# Antibody replacements against carbon storage regulator

The target was carbon storage regulator, a small RNA-binding protein from Gammaproteobacteria. The antibody's site lay mostly on its strands, where hydrophobic side chains sat among charged ones.

Target sequence: MGFLILSRREGEGITLSLKADYPAEELIRQLREGGIRILVTDIIGNQARVGIEAPRGVLIVRDELKTAPKG

Starting antibody Fv: VH: EVQLVQSGAEVKKPGASVKVSCKASGYLFKYYGIHWVRQAPGQGLEWIGGIDLVYGETKYRQKFQGRVTMTADTSTSTVYMELSSLRSEDTAVYYCARAYKVQPEDEYSIILDVWGQGTLVTVSS VL: DVQVTQSPSSLSASVGDRVTITCRSSQSIQNSYGVNSLSWYLHKPGKAPQLLIYEASNRASGVPDRFSGSGSGTDFTLTISSLQPEDFATYYCMQSYSGPLTFGQGTKVEIK

Co-folded model of the target and the binder:
Amino acid sequence: MGFLILSRREGEGITLSLKADYPAEELIRQLREGGIRILVTDIIGNQARVGIEAPRGVLIVRDELKTAPKG
Amino acid sequence: EVQLVQSGAEVKKPGASVKVSCKASGYLFKYYGIHWVRQAPGQGLEWIGGIDLVYGETKYRQKFQGRVTMTADTSTSTVYMELSSLRSEDTAVYYCARAYKVQPEDEYSIILDVWGQGTLVTVSS
Amino acid sequence: DVQVTQSPSSLSASVGDRVTITCRSSQSIQNSYGVNSLSWYLHKPGKAPQLLIYEASNRASGVPDRFSGSGSGTDFTLTISSLQPEDFATYYCMQSYSGPLTFGQGTKVEIK
């Protein structure tokens, strides 16, 4: 399991997907055991802090970063 | 309102230990980390280490490894930093800061968004 | 260890001036998603440090829009577009790309 916190404003999203080359059957087993937990950890002005706890086979990406050049 | 309130100033002799507390309020304590940063007189900021409260992991700067211990008490929303074998060069203001991780595993990607007021620790013979 | 170096170490400026502070890291601190793990802090004597900018260019909540951050990879800039009396402080950059977390040496901004 891994945990992270992201800041999101109104209209901003997060995409959860499978990590490349991760065994799908193992991910399904982990999801059945623990699931994915999403919670608001803080509200600061026009921003929400969104906590996400998910199996390590789940890729969690802020939507604006999906199209950004990777270095 | 998110606040970190630290324990009061300490005067210690060389060789002693000091334990500084950092009491958190106004947020979900167990989902954030607490990191410690110090500033010696006339110097800049120096990271000491931190504790991740989600999984209870600690990370210490190598120069402090073996002398520093960070612990948390979730029932009182308080983190402690204990520094042992004190030397005169450990004289500094010690800050705690709330930390959160914004990127996938194995990267630090840590933001220190709320800081405590600081605790002066003076080590004198 | 990743080192970050600030320039200048100090500067004198008048209220209303545009102030620019640079931070250079010893290696790229940009990850595979294009995120730069660089933050800027303001510190006044006797006060807690305050987060201004995170991920190189994002203002923290409550930080006035006269503060802006830019840069990528190894070269980063904090800009104060119109210096105010409350902005006299020491400014620090910090990289959090890899451990240990490291701060620049600081830039003291003084009133002229």
């Amino acid at each position: 399991m891994g945990f992270l916190i992201l800041s999101r404003r109104e209209g901003e999203g997060i995409t959860l997907s499978l990590k490349a080359d991760y065994p799908a059957e193992e991910l399904i087993r982990q999801l059945r055991e623990g699931g994915i937990r999403i919670l608001v950890t803080d509200i600061i002005g026009n921003q929400a802090r969104v906590g996400i706890e998910a199996p390590r086979g789940v890729l969690i990406v802020r939507d604006e970063l999906k199209t950004a050049p990777k270095g | 309102e998110v606040q970190l309130v630290q324990s009061g100033a300490e005067v210690k002799k060389p060789g002693a230990s000091v334990k500084v507390s950092c009491k958190a309020s106004g947020y979900l304590f167990k989902y954030y980390g607490i990191h410690w940063v110090r500033q010696a007189p006339g110097q800049g900021l120096e990271w000491i280490g931190g504790i991740d409260l989600v999984y209870g992991e600690t990370k210490y700067r190598q120069k402090f490894q073996g002398r520093v211990t960070m612990t948390a008490d979730t029932s009182t929303s308080t983190v402690y930093m204990e520094l042992s074998s004190l030397r005169s060069e450990d004289t500094a203001v010690y800050y705690c800061a709330r930390a959160y991780k914004v990127q996938p595993e194995d990267e630090y990607s840590i933001i220190l968004d709320v800081w405590g007021q600081g605790t002066l620790v003076t080590v004198s013979s | 260890d990743v080192q970050v170096t600030q320039s200048p170490s100090s500067l004198s400026a008048s209220v209303g001036d545009r102030v620019t502070i640079t931070c250079r890291s010893s290696q790229s601190i940009q990850n595979s998603y294009g995120v730069n793990s660089l933050s800027w802090y303001l510190h006044k004597p006797g006060k807690a440090p305050q987060l201004l900018i995170y991920e190189a260019s994002n203002r923290a909540s409550g930080v006035p829009d006269r503060f802006s951050g830019s840069g990528s990879g190894t070269d980063f800039t904090l800009t104060i577009s119109s210096l105010q009396p409350e902005d006299f402080a020491t400014y620090y950059c910090m990289q959090s790309y890899s451990g240990p977390l490291t701060f620049g040496q600081g830039t003291k901004v003084e009133i002229k």

H: and L: mark the antibody's heavy and light chains, each numbered sequentially, and target residues have no prefix. All structures and binding effects here came from computational prediction, not laboratory measurement. Each candidate was built on the template, the best design up to that point.

## Candidate 1

H:Y31K + L:E55V gave much lower predicted affinity than the starting template. In CDR-H1, H:Y31 had rested against F3, R37 and L39 and hydrogen-bonded to R37, while L:E55 in CDR-L2 had formed a salt bridge with R62. The candidate could not be placed reliably on the target. Putting lysine near an arginine and removing the acidic partner of R62 were both plausible causes.

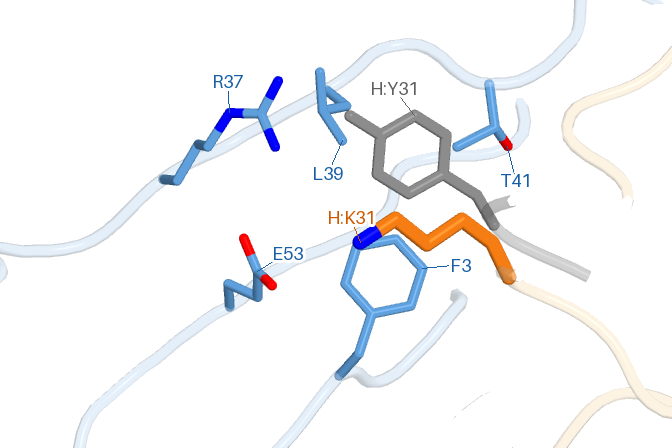
H:Y31K beside F3, R37 and L39, with the old side chain gray, the new one orange and target residues blue. Dashes in these pictures mark polar contacts in a single prediction; the text follows the consensus of the predictions, so the two can differ.

## Candidate 2

With H:Y32S + H:E105L + L:V35I, predicted affinity was far lower. The template had H:Y32 against I5 and T41, H:E105 paired with K19, and L:V35 against L65. No dependable binding geometry emerged. Serine lacks the ring and leucine the charge that those heavy-chain contacts used, so either could have been responsible.

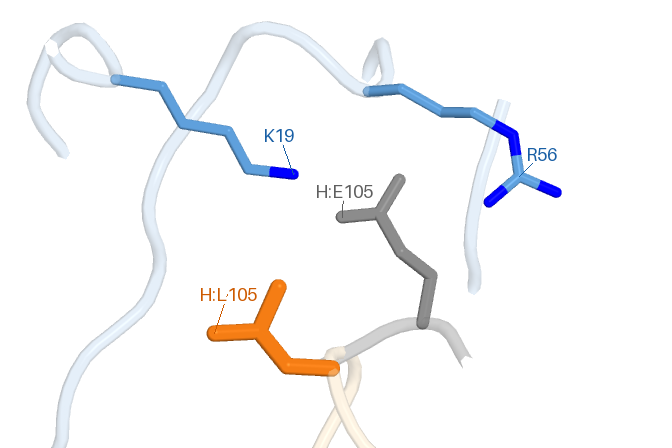
H:E105L near K19 and R56, with the candidate laid onto the template's pose.

## Candidate 3

H:L28N + H:Y32S also lowered predicted affinity sharply. Both original CDR-H1 residues had leaned on T41, with the tyrosine adding a hydrogen bond. Small polar replacements may have left that strand surface poorly covered, although the modelled complex was too uncertain to show this.

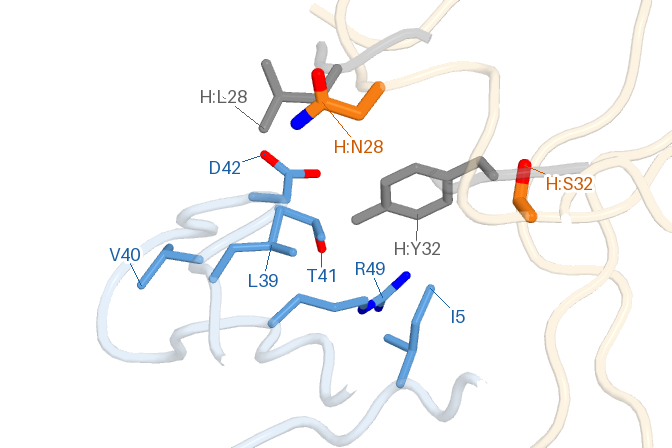
H:L28N + H:Y32S near I5, L39 and T41.

## Candidate 4

For H:Y31V + H:Y32F + H:V102I, predicted affinity was lower. The tyrosines had hydrogen-bonded to R37 and T41, whereas H:V102 in CDR-H3 had only grazed I5, L6 and R62. The new contacts were unresolved, but losing both hydroxyls and the ring of H:Y31 could explain the decline.

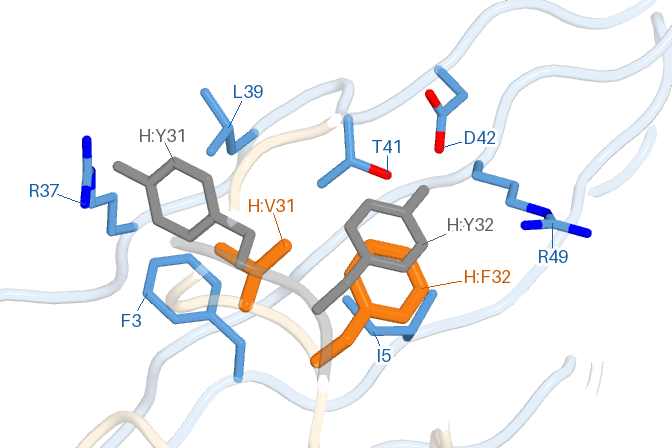
H:Y31V + H:Y32F among F3, I5, R37 and T41.

## Candidate 5

H:R98N + L:E55Q + L:S61L left predicted affinity much lower. H:R98 in CDR-H3 had formed a salt bridge with D42, as had L:E55 with R62, and L:S61 had touched I44. The candidate had no trustworthy placement. Neutral amides can hydrogen-bond but cannot supply a complementary charge, which may have mattered here.

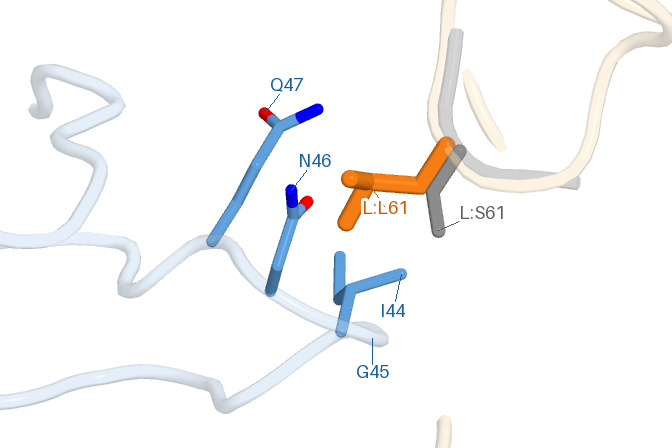
L:S61L near I44 and Q47, with the candidate superimposed on the template's pose.

## Candidate 6

After H:L28F + H:Y32F, predicted affinity was lower, so the starting design remained the template. Both positions had contacted T41, and their new arrangement was uncertain. Phenylalanine at H:32 kept a ring but lacked the hydroxyl for bonding to T41. Extra bulk at H:28 was another possible cost.

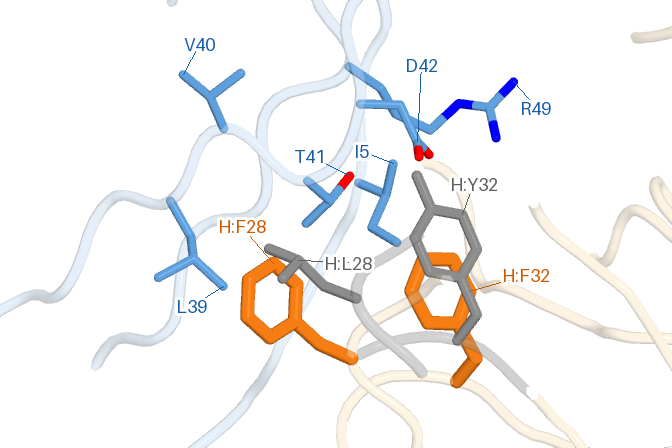
H:L28F + H:Y32F around I5, L39 and T41.

## Candidate 7

H:L28I + H:V102N + H:Q103V had higher predicted affinity and became the template. Where valine had made only glancing contact, H:N102 formed a backbone-to-backbone hydrogen bond with I5 and bonded through its side chain to the backbone of S7. It also lay against R62 and hydrogen-bonded to it through its own backbone.

H:I28 and H:V103 scarcely reached the target. Elsewhere, H:Y31 gained contact with T41 and L:S61 bonded to the backbone of I44, while H:K101 lost its backbone bond to I5 and H:Y55 lost its F3 packing and E53 bond. Asparagine suits exposed strand backbone, making it the likeliest contributor, though it was not tested alone.

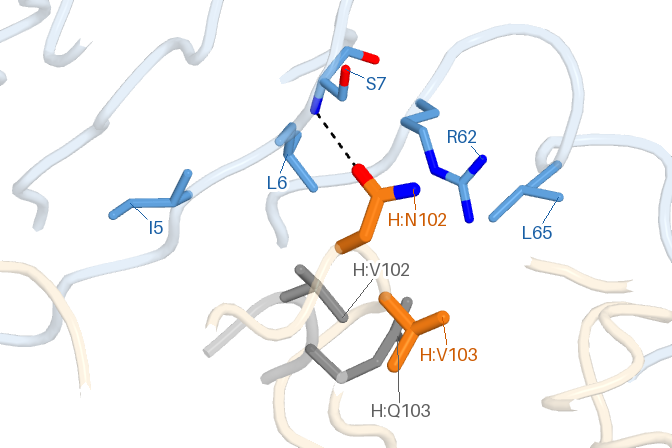
H:V102N + H:Q103V beside I5, L6, S7 and R62.

## Candidate 8

H:Y55H + H:Y100N made predicted affinity far lower than the new template's. H:Y55 in CDR-H2 had bonded to the backbone of F3. H:Y100 in CDR-H3 had covered I5, S7 and R49 and hydrogen-bonded to R49. No reliable complex was obtained, but the shorter side chains may have failed to reach these partners.

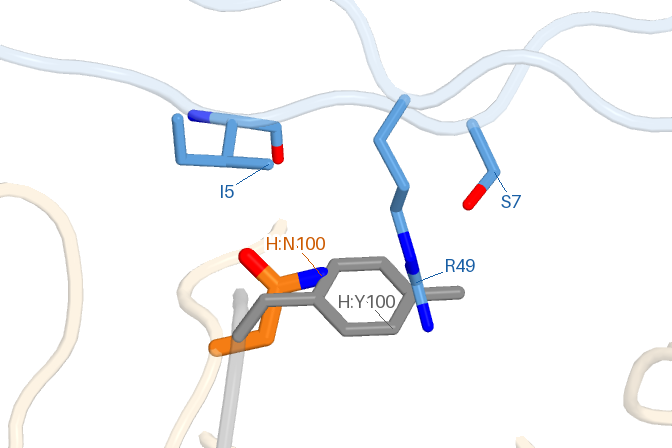
H:Y100N with I5, S7 and R49.

## Candidate 9

With H:G26L + H:Y100F, predicted affinity was higher, and both replacements were carried forward. H:F100 still covered I5, S7 and R49 without the hydrogen bond to R49, suggesting that the ring mattered more than the hydroxyl. In CDR-H1, H:G26 had brushed D42, while leucine made no lasting contact. L:S61 gained a bond to the backbone of N46. These contacts did not clearly explain the gain.

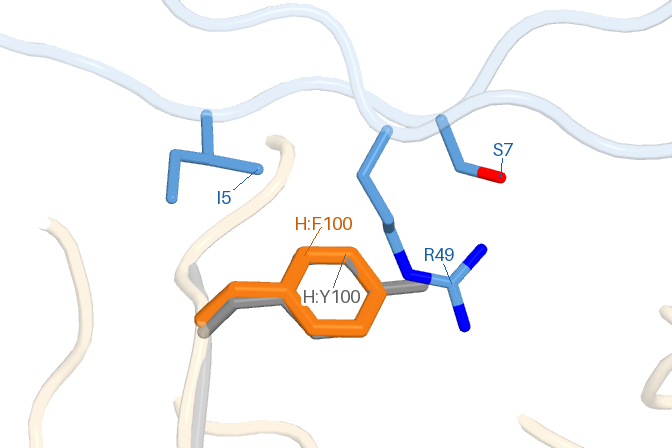
H:Y100F with I5, S7 and R49.

## Candidate 10

H:Y31L + H:Y55T + H:R98K brought much lower predicted affinity. In the template, these positions had engaged the surface around R37, the backbone of F3, and D42, respectively. The candidate's placement was uncertain. Lysine preserved the charge but not arginine's shape, and both aromatic rings were gone, so no single cause stood out.

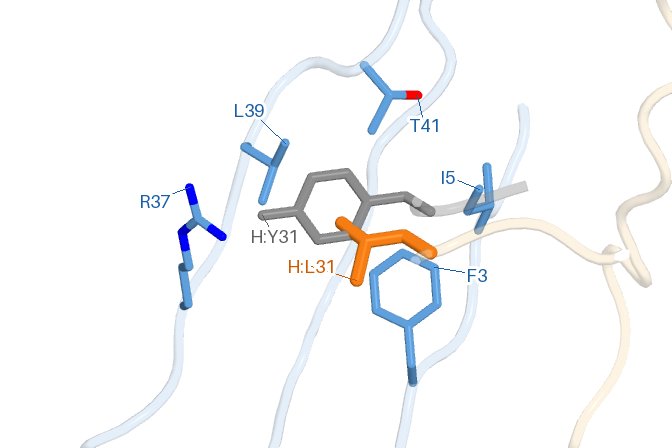
H:Y31L near F3, R37, L39 and T41.

## Candidate 11

For H:R98D + L:E55Y, predicted affinity was again far lower. The replacements removed the salt-bridge partners of D42 and R62. Aspartate might also have been repelled by D42, although the prediction did not settle on a credible binding mode.

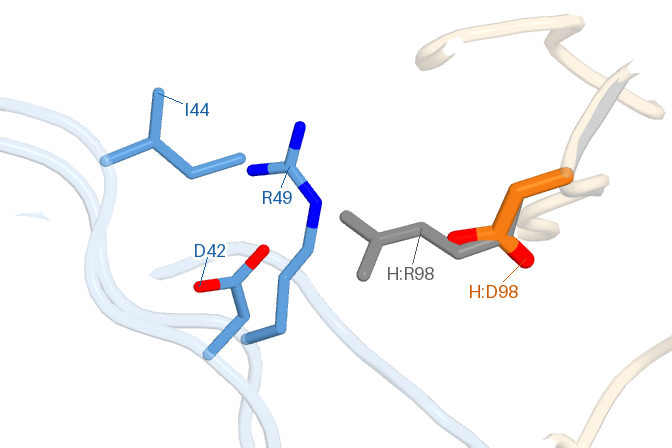
H:R98D near D42, I44 and R49, with the candidate overlaid on the template's pose.

## Candidate 12

H:K30R + H:F100Y + H:N102V lowered predicted affinity greatly. H:30 in CDR-H1 had no stable target contact before or after. H:Y100 regained its bond to R49 but lost contact with S7, and H:V102 gave up the asparagine's bonds to I5, S7 and R62.

H:K101 recovered its backbone bond to I5 and H:P104 replaced it against L4, but L:Y33 left L65 and L:Y54 lost its bond to Q47. The result supported the value of H:F100 and H:N102 together, without separating them.

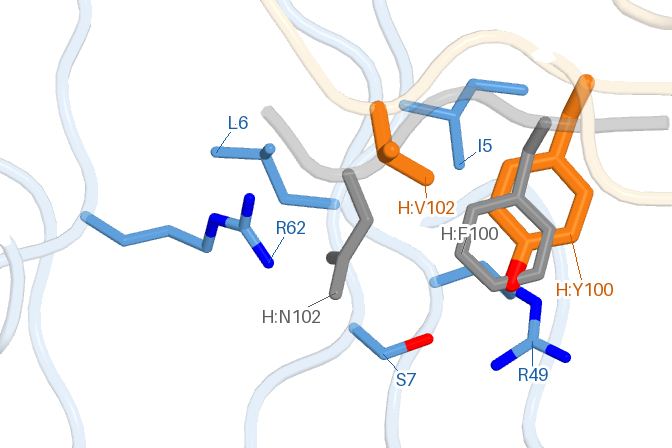
H:F100Y + H:N102V among I5, S7, R49 and R62.

## Candidate 13

After H:R98Q + L:R59A, predicted affinity was much lower. Glutamine lost the packing and salt bridge with D42 and found no steady partner. In CDR-L2, L:A59 kept the backbone hydrogen bonds to R9 and Q47. This pointed to H:R98 as the important loss, even though that arginine had sat near the similarly charged R49.

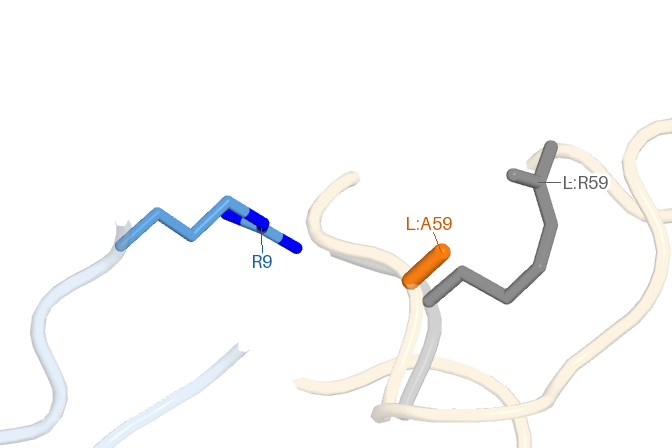
L:R59A near R9.

## Candidate 14

H:L26T + H:I28V + L:R59E gave higher predicted affinity and became the template. H:26 still made no persistent contact, and H:V28 rested on T41 where isoleucine had met L39. L:E59 retained the backbone bonds to R9 and Q47. A negative charge may have suited the neighborhood of R9 better, but no new salt bridge appeared and the cause remained open.

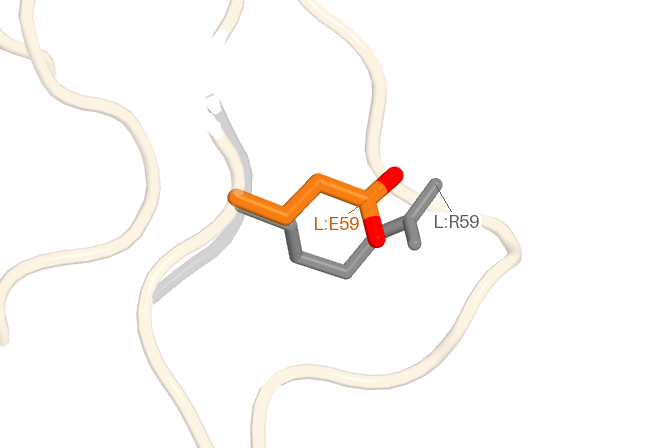
L:R59E, with no target residue close enough to be drawn.

## Candidate 15

With H:Y32G + H:N102D + L:S61Q, predicted affinity was far lower. Glycine lost the tyrosine's hold on I5 and T41 and merely skimmed F3. H:D102 touched L6 and formed a salt bridge with R62, but lost the asparagine's hydrogen bonds. L:Q61 still touched I44, without serine's bonds to the I44 and G45 backbone. Contacts also shifted at H:Y55, H:K101, H:P104 and L:Y33. The added charge pair apparently could not offset the combined losses.

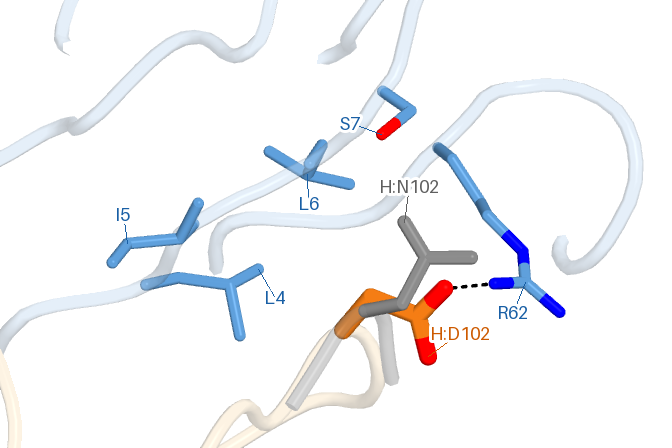
H:N102D beside I5, L6, S7 and R62.

## Candidate 16

H:R98Y + H:P104Y had much lower predicted affinity, leaving the template unchanged. H:R98 had paired with D42, and H:P104 had sat against V61. The new contacts could not be determined. Losing the charge pair fitted the earlier results at H:98, and replacing proline may also have loosened CDR-H3.

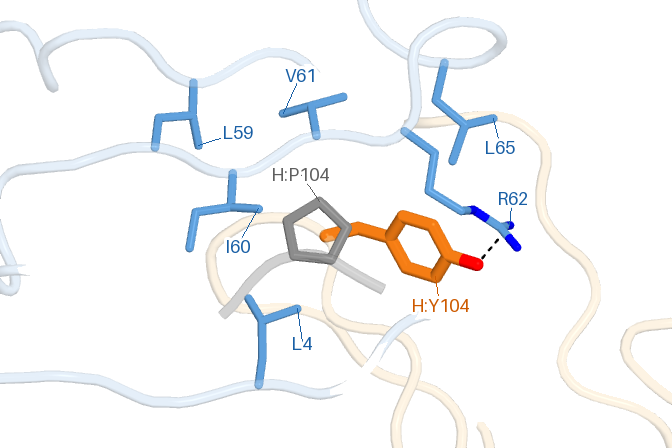
H:P104Y near L4, L59, V61 and R62.

## The resulting design and what the predictions favored

Candidate 14 was the best overall, with a confidently modelled interface and much higher predicted affinity than the start. It carried H:G26T + H:L28V + H:Y100F + H:V102N + H:Q103V + L:R59E.

Final sequences: VH: EVQLVQSGAEVKKPGASVKVSCKASTYVFKYYGIHWVRQAPGQGLEWIGGIDLVYGETKYRQKFQGRVTMTADTSTSTVYMELSSLRSEDTAVYYCARAFKNVPEDEYSIILDVWGQGTLVTVSS VL: DVQVTQSPSSLSASVGDRVTITCRSSQSIQNSYGVNSLSWYLHKPGKAPQLLIYEASNEASGVPDRFSGSGSGTDFTLTISSLQPEDFATYYCMQSYSGPLTFGQGTKVEIK

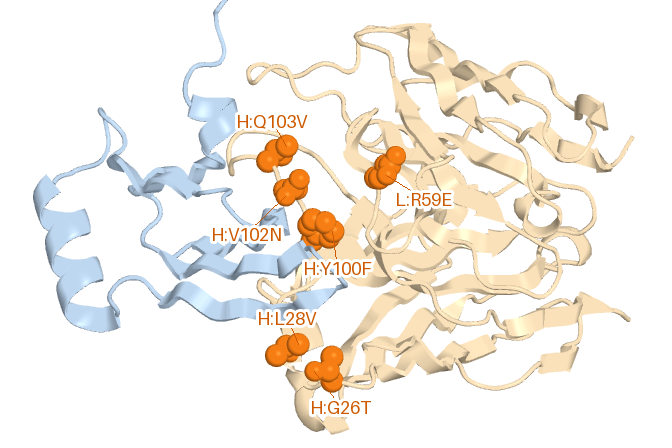
The whole final complex, with the target pale blue, the antibody pale orange and side chains differing from the start as orange spheres.

Because replacements always came in groups, preferences at single positions were inferences. The predictions favored aromatic cover over the target's strands: tyrosines at H:31 and H:32, which also hydrogen-bonded to R37 and T41, and phenylalanine at H:100 against I5, S7 and R49. They also favored side chains able to bond to target backbone, notably asparagine at H:102, along with serine at L:61 and tyrosine at H:55.

Complementary charges completed the interface, with H:R98 facing D42, L:E55 facing R62, H:E105 facing K19 and the unvaried H:D113 facing R49. There was more freedom at H:26, H:28, H:103 and L:59. The predictions argued against shrinking the interface aromatics, neutralizing or reversing the salt-bridge residues, and giving up the hydrogen bonds of H:N102.